# Side-chain changes in a minibinder against a DUF1801 protein

The binding site on this DUF1801 domain-containing protein from Actinomycetes poses a mixed chemical problem. It combines a loop tryptophan, several arginines and accessible backbone groups, so a binder must cover nonpolar surface while compensating polar groups for the water they lose.

Target sequence: MPADGGAKGCPDIRGEEVHPLAHEVAAAFDAVTDPVREVLLAVREAVFATAAELPETGGVREYLAWGQPAYRPRRDGVGVAVRLGEQAGTPAMFVHCRTTLISDFRSMAGHLEFEGRRAVLFDPVRPLPLTELAAMIERALTYHHRQAPVGGPRENTGRHR

Starting minibinder, 63 residues: QRLSARERLMEYIEYEQPDDRILRRAFEEPLGHMIGEDQIDRLPEEVAEEVLRRLKAAIRANQ

Predicted structure:
Amino acid sequence: MPADGGAKGCPDIRGEEVHPLAHEVAAAFDAVTDPVREVLLAVREAVFATAAELPETGGVREYLAWGQPAYRPRRDGVGVAVRLGEQAGTPAMFVHCRTTLISDFRSMAGHLEFEGRRAVLFDPVRPLPLTELAAMIERALTYHHRQAPVGGPRENTGRHR
Amino acid sequence: QRLSARERLMEYIEYEQPDDRILRRAFEEPLGHMIGEDQIDRLPEEVAEEVLRRLKAAIRANQ
């Protein structure tokens, strides 16, 4: 405890040191109700955990956009940001509506609810579906680097001559 | 394929993903206030052109 013990050391608080919240971002998380905040902070942890497995991103940058905590790859041109907030009181992860991400997410996690082309919604009384959540985050953070499906044109022409 | 100024602005924002500090510089001066992302489609074209110009300038100045 930084309180004074000294000997117990640093209250260190291991998870805290990994991904501290900047003041402005912390204020945005404080502006929602406790049940919503709890879900959004868990999604935030998933964003950082997923990005840690994606070296092409160079990590993730946390900032505010449109008043919402936002997370984008640190390297330019790799992917797009996700933003955390609420849609009509429900915790949500937002993406830009000009991407195809919500369509992709519906195919990955069809049991979740979506809003238009810009949000996936999370039921605050259910556990987050962490495997699907990680897949959705990865798709966003690598949006511009997605590989084409197997079976490219070269296979079709080179092998049959 | 001529994109409107509003469409070009939305496309630029999607690609650059600027933070609120940059967004406020580009939007507040021409409008006197911030708007939500979903309100960009309602901007007059002339205003969207000005916001886009300011946004590009703010992003370059931050490099």

In the starting design, side chains from three binder helices gather around target Trp66. The first helix also meets target His96, Arg98 and Thr99, and the loop after it reaches target Tyr63 and Arg72. Each candidate is made from the working design, the best so far, and compared with it. All structures and all gains or losses in binding come from computation, not experiment.

## 1. D19A

Binder Asp19, in the loop after the first helix, rests against target Tyr63. Trimming it to alanine gives a predicted loss, and the change is dropped. The candidate cannot be placed reliably on the target, so the cause is uncertain, but the aspartate may support the loop's shape as well as touch the tyrosine.

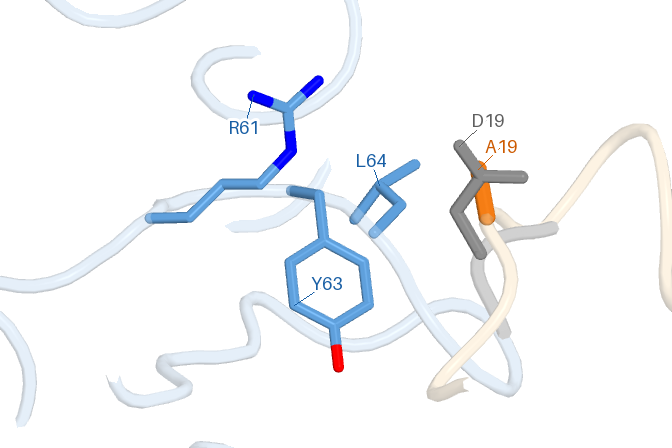
D19A, with the old side chain in gray, the new one in orange, and target Arg61, Tyr63 and Leu64 in blue. The close-ups each come from a single predicted structure, whose polar contacts are dashed; only those that persist from model to model count as bonds in the text.

## 2. D20G

Binder Asp20, in the second helix, lies along target Leu64, Ala65 and Trp66. Its backbone hydrogen-bonds to that of Leu64, and its side chain to the backbone of target Trp66 and Gly67. With glycine here the predicted loss is large, so Asp20 stays. No dependable binding geometry emerges. Glycine has no side chain to accept hydrogen bonds and may also loosen the helix.

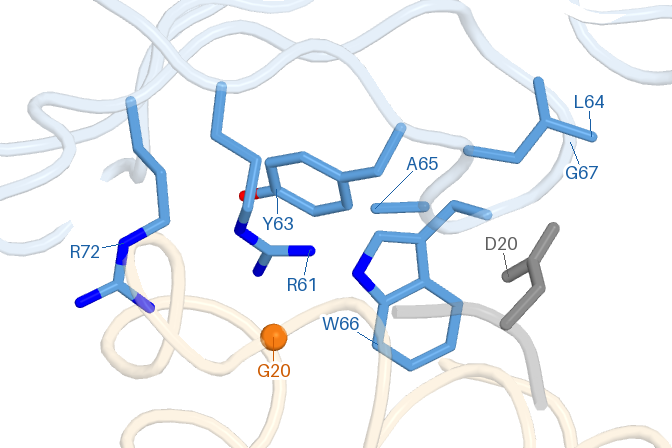
D20G laid onto the earlier design's pose, with target residues including Leu64, Ala65, Trp66 and Gly67.

## 3. I13F

This candidate puts phenylalanine in place of binder Ile13, which touches target Trp66 from the first helix. A large predicted loss follows, and isoleucine is retained. The modelled complex is uncertain, but a rigid, larger ring plausibly crowds the space around the tryptophan.

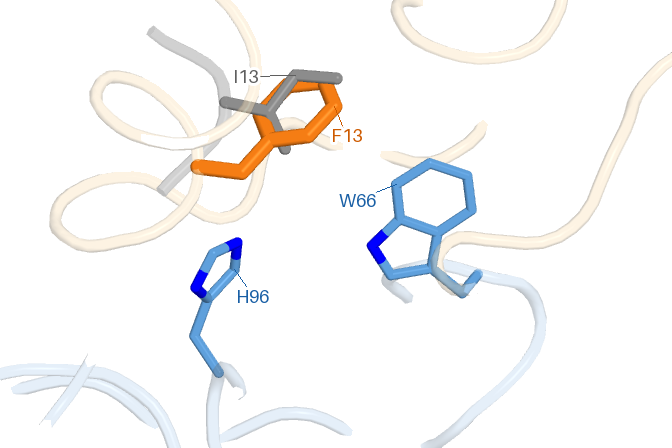
I13F beside target Trp66 and His96.

## 4. E37K

Binder Glu37, in the third helix, contacts target Trp66 and forms salt bridges with target Arg83 and Arg118. Changing it to lysine brings a large predicted loss and is not adopted. Although the new contacts cannot be established, a positive charge facing these arginines probably turns attraction into repulsion.

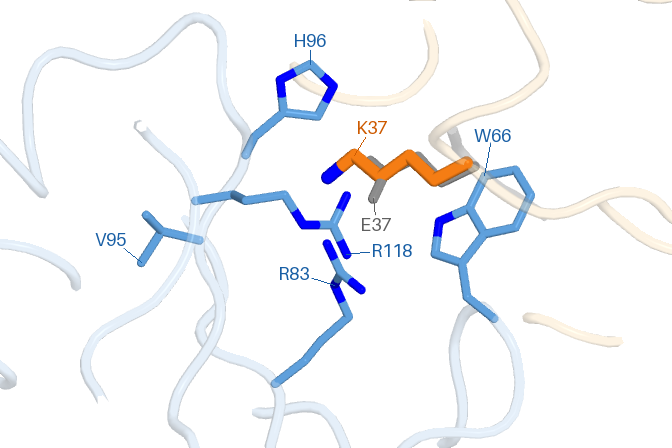
E37K laid onto the earlier design's pose, with target residues including Trp66, Arg83 and Arg118.

## 5. E37R

Arginine replaces the same binder glutamate next to target Trp66, Arg83 and Arg118. The result is a large predicted loss, leaving Glu37 in place. The candidate has no convincing placement, and whatever stacking arginine could offer the tryptophan seems insufficient to offset its charge.

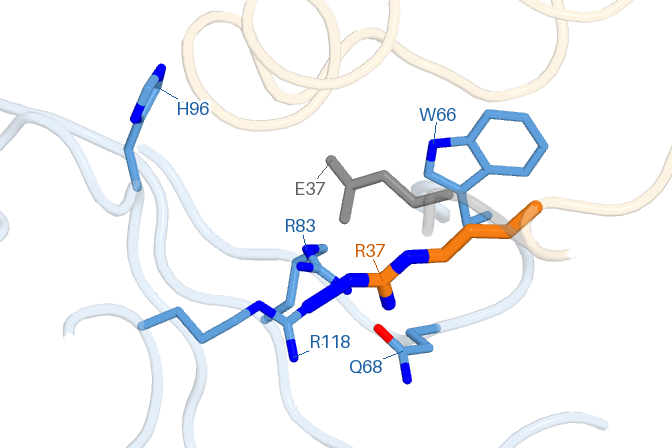
E37R with target Trp66, Gln68, Arg83, His96 and Arg118.

## 6. D20N

Binder Asp20, the hydrogen-bond partner of the target backbone at Trp66 and Gly67, becomes its neutral counterpart, asparagine. This produces a predicted loss, and the working design is unaltered. Asn20 keeps the hydrogen bonds and still touches target Leu64 and Ala65, but no longer fits closely against Trp66. A neutral amide is probably a weaker partner for backbone NH groups than a carboxylate.

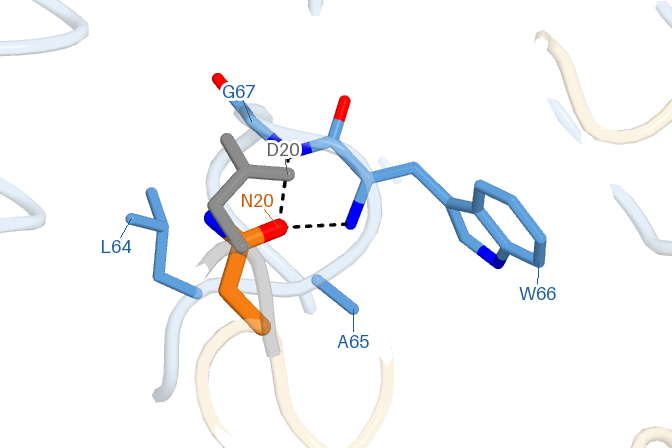
D20N alongside target Leu64, Ala65, Trp66 and Gly67.

## 7. P18V

Binder Pro18, a loop residue that only grazes target Tyr63 and Ala65, is changed to valine. The candidate shows a large predicted loss and is set aside. Its position on the target is unresolved, and proline's marginal contacts do not explain the result. The ring may instead restrain the loop that presents binder Gln17 and leads into Asp20.

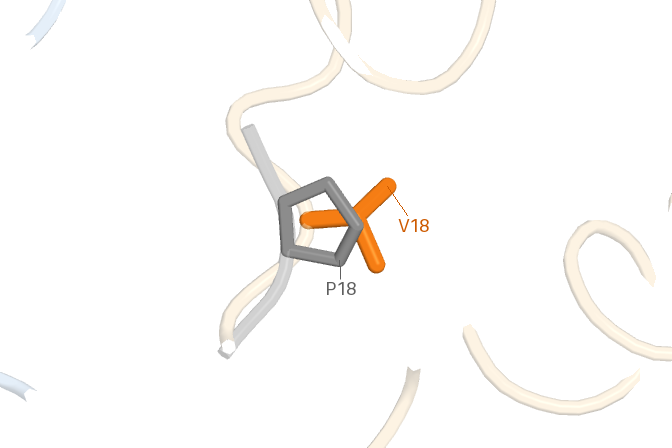
P18V laid onto the earlier design's pose, with no target residue close enough to draw.

## 8. E14M

In the first helix, binder Glu14 lies against target His96 and Thr99. Methionine at this position yields a predicted gain, and E14M enters the working design. Met14 contacts target Val80 and His96, while binder Met10 also reaches His96. The backbone hydrogen bond from binder Glu16 to target Arg72 disappears, as does the packing of binder Gln17 against target Ala81. A flexible nonpolar chain likely suits this patch better than a carboxylate with no salt bridge.

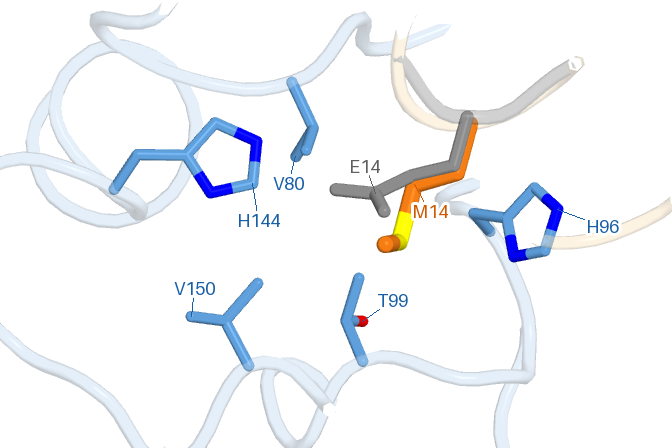
E14M with the old binder laid onto the new pose, near target residues including Val80, His96 and Thr99.

## 9. E37Y

Binder Glu37 now touches target Trp66 and His96, hydrogen-bonds to His96 and pairs with target Arg83. Substituting tyrosine leaves predicted binding about the same, so glutamate remains. Tyr37 gives up the salt bridge and the His96 hydrogen bond, but contacts target Trp66, His96, Cys97 and Arg118 and hydrogen-bonds to the Cys97 backbone. These interactions appear to compensate, suggesting that negative charge is not essential here.

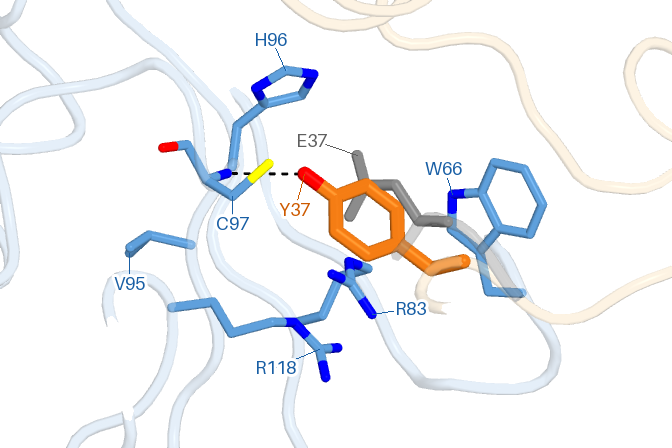
E37Y among target residues including Trp66, His96, Cys97 and Arg118.

## 10. D20W

Tryptophan takes the place of binder Asp20 against the target stretch from Leu64 to Gly67. The predicted loss is large, and the change is discarded. No trustworthy arrangement is found. The indole cannot accept hydrogen bonds as aspartate does and is probably too bulky to sit so near the backbone.

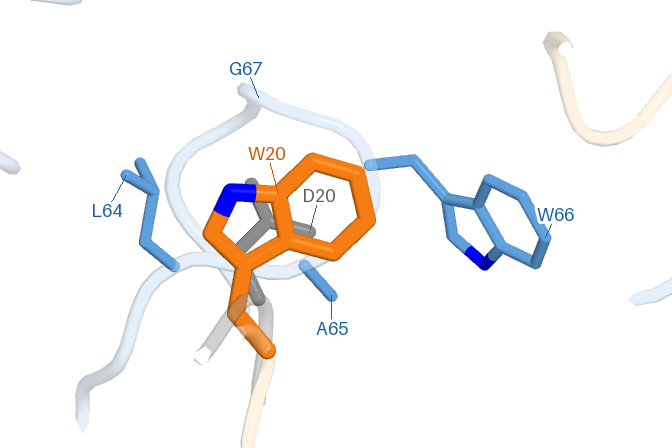
D20W with target Leu64, Ala65, Trp66 and Gly67.

## 11. D20A

Binder Asp20, whose side chain reaches the backbone of target Trp66 and Gly67, is shortened to alanine. A large predicted loss rules this candidate out, and its contacts remain undefined. Because alanine favors helices yet fares like glycine, the missing polar group is a likelier explanation for both than flexibility alone.

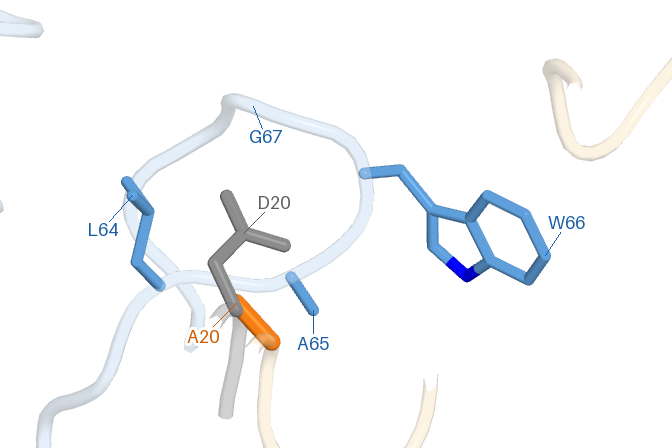
D20A next to target Leu64, Ala65, Trp66 and Gly67.

## 12. E16R

Binder Glu16, in the first helix, makes only glancing contact with target Arg72. Reversing its charge with arginine has essentially no effect on predicted binding, and the change is not kept. Arg16 is just as marginal, though a salt bridge appears between binder Asp19 and target Arg61. Position 16 seems too peripheral for its charge to matter much.

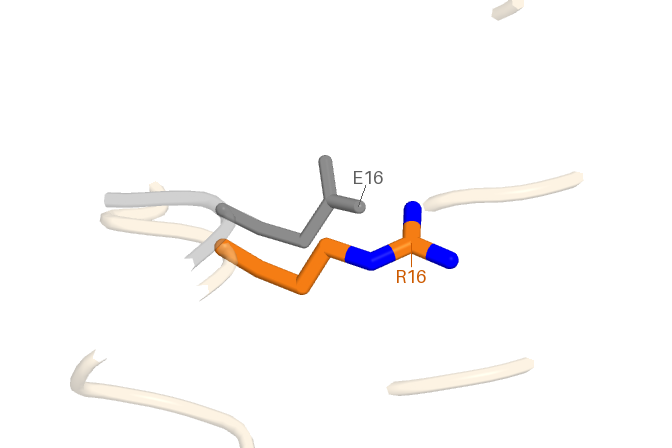
E16R, with no target residue near enough to be shown.

## 13. D20E

Glutamate adds a methylene group to binder Asp20, which lies along target Leu64, Ala65 and Trp66 and hydrogen-bonds to the backbone there. The outcome is a predicted gain, making the working design E14M + D20E. Glu20 preserves the hydrogen bonds to target Leu64, Trp66 and Gly67 and loses close contact with Ala65, so the contacts alone do not explain the gain. The longer chain may bring the carboxylate to the backbone at a better angle.

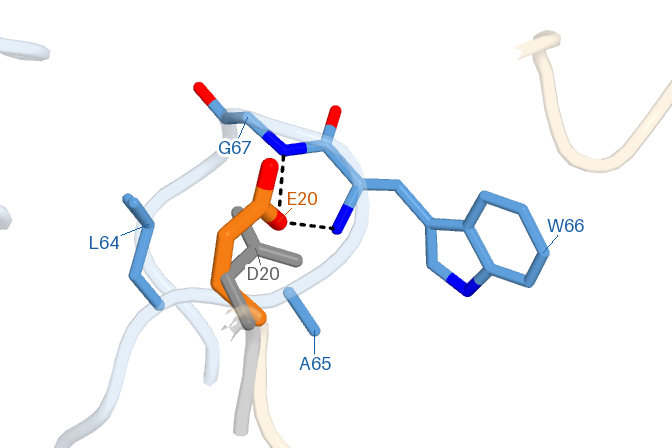
D20E beside target Leu64, Ala65, Trp66 and Gly67.

## 14. E37H

Histidine replaces binder Glu37, which at this stage contacts target Trp66 and pairs with target Arg83. This causes a large predicted loss, and the working design stands. The binding mode is unclear. Histidine lacks glutamate's negative charge and may be too short to make the compensating contacts available to tyrosine.

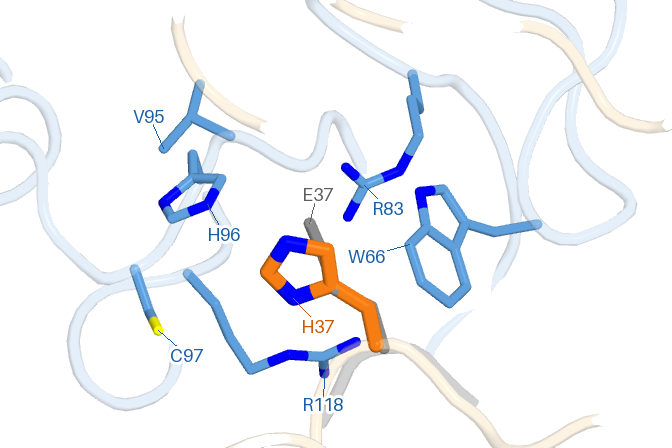
E37H with target residues including Trp66, Arg83, Cys97 and Arg118.

## 15. E11Y

Binder Glu11, in the first helix, rests against target Arg98 and forms a salt bridge with it. Exchanging it for tyrosine gives a predicted gain, and the change is carried forward. Tyr11 lies against Arg98, which now forms salt bridges with binder Glu7 and Asp41. The likely benefit is that the arginine acquires an aromatic neighbor while other acids satisfy its charge.

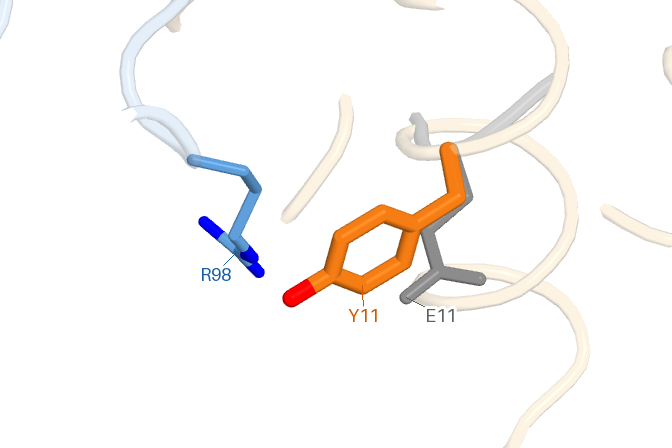
E11Y with target Arg98.

## 16. P18T

Threonine is substituted for binder Pro18, the loop residue that brushes target Tyr63 and Ala65. A large predicted loss results, so proline is kept. Thr18 touches the same residues just as lightly, while the salt bridge from binder Glu7 to target Arg98 is lost. As with valine, the local contacts offer no explanation, and an effect on loop conformation is plausible.

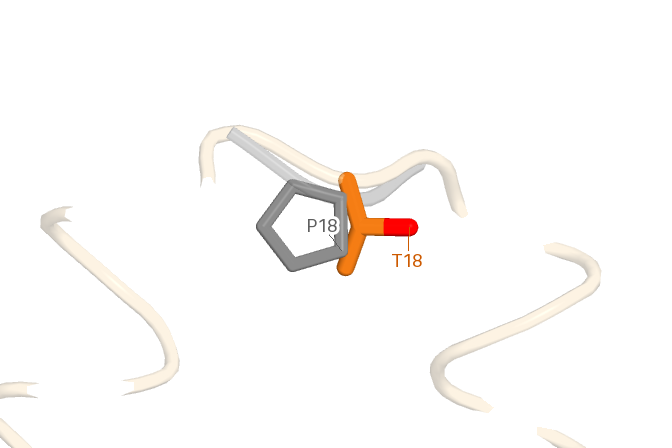
P18T, with no target residue within drawing distance.

## The final design and what the target favors

The best design is E11Y + E14M + D20E, which shows a large predicted gain over the start and has a confidently modelled interface.

Final sequence: QRLSARERLMYYIMYEQPDERILRRAFEEPLGHMIGEDQIDRLPEEVAEEVLRRLKAAIRANQ

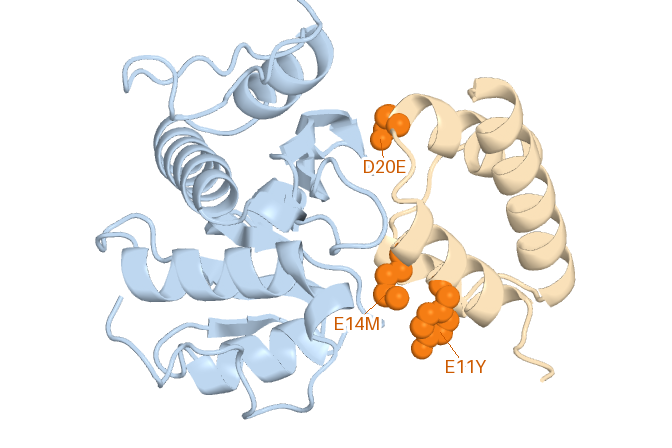
The whole final complex, with the target in pale blue, the binder in pale orange and the side chains that differ from the start as orange spheres.

The predictions favor a largely nonpolar surround for target Trp66, supplied by binder Ile13, Leu23, Phe27, Met34 and Ile40, although only position 13 is tested. The target backbone at Trp66 and Gly67 is best served by a carboxylate at binder position 20, with glutamate ahead of aspartate. Methionine is preferred to glutamate at binder position 14, which lies against target His96 and Thr99 in the final model. Target Arg98 is well matched by binder Tyr11 with the acids Glu7 and Asp41 nearby. Binder position 37 accepts either glutamate, paired with target Arg83, or tyrosine with its broader contacts.

The predictions argue against lysine, arginine or histidine at binder position 37, phenylalanine at 13, and uncharged residues at 20, especially very small or bulky ones. They also favor keeping Pro18 and Asp19 in the binder's loop, even though the proline scarcely meets the target.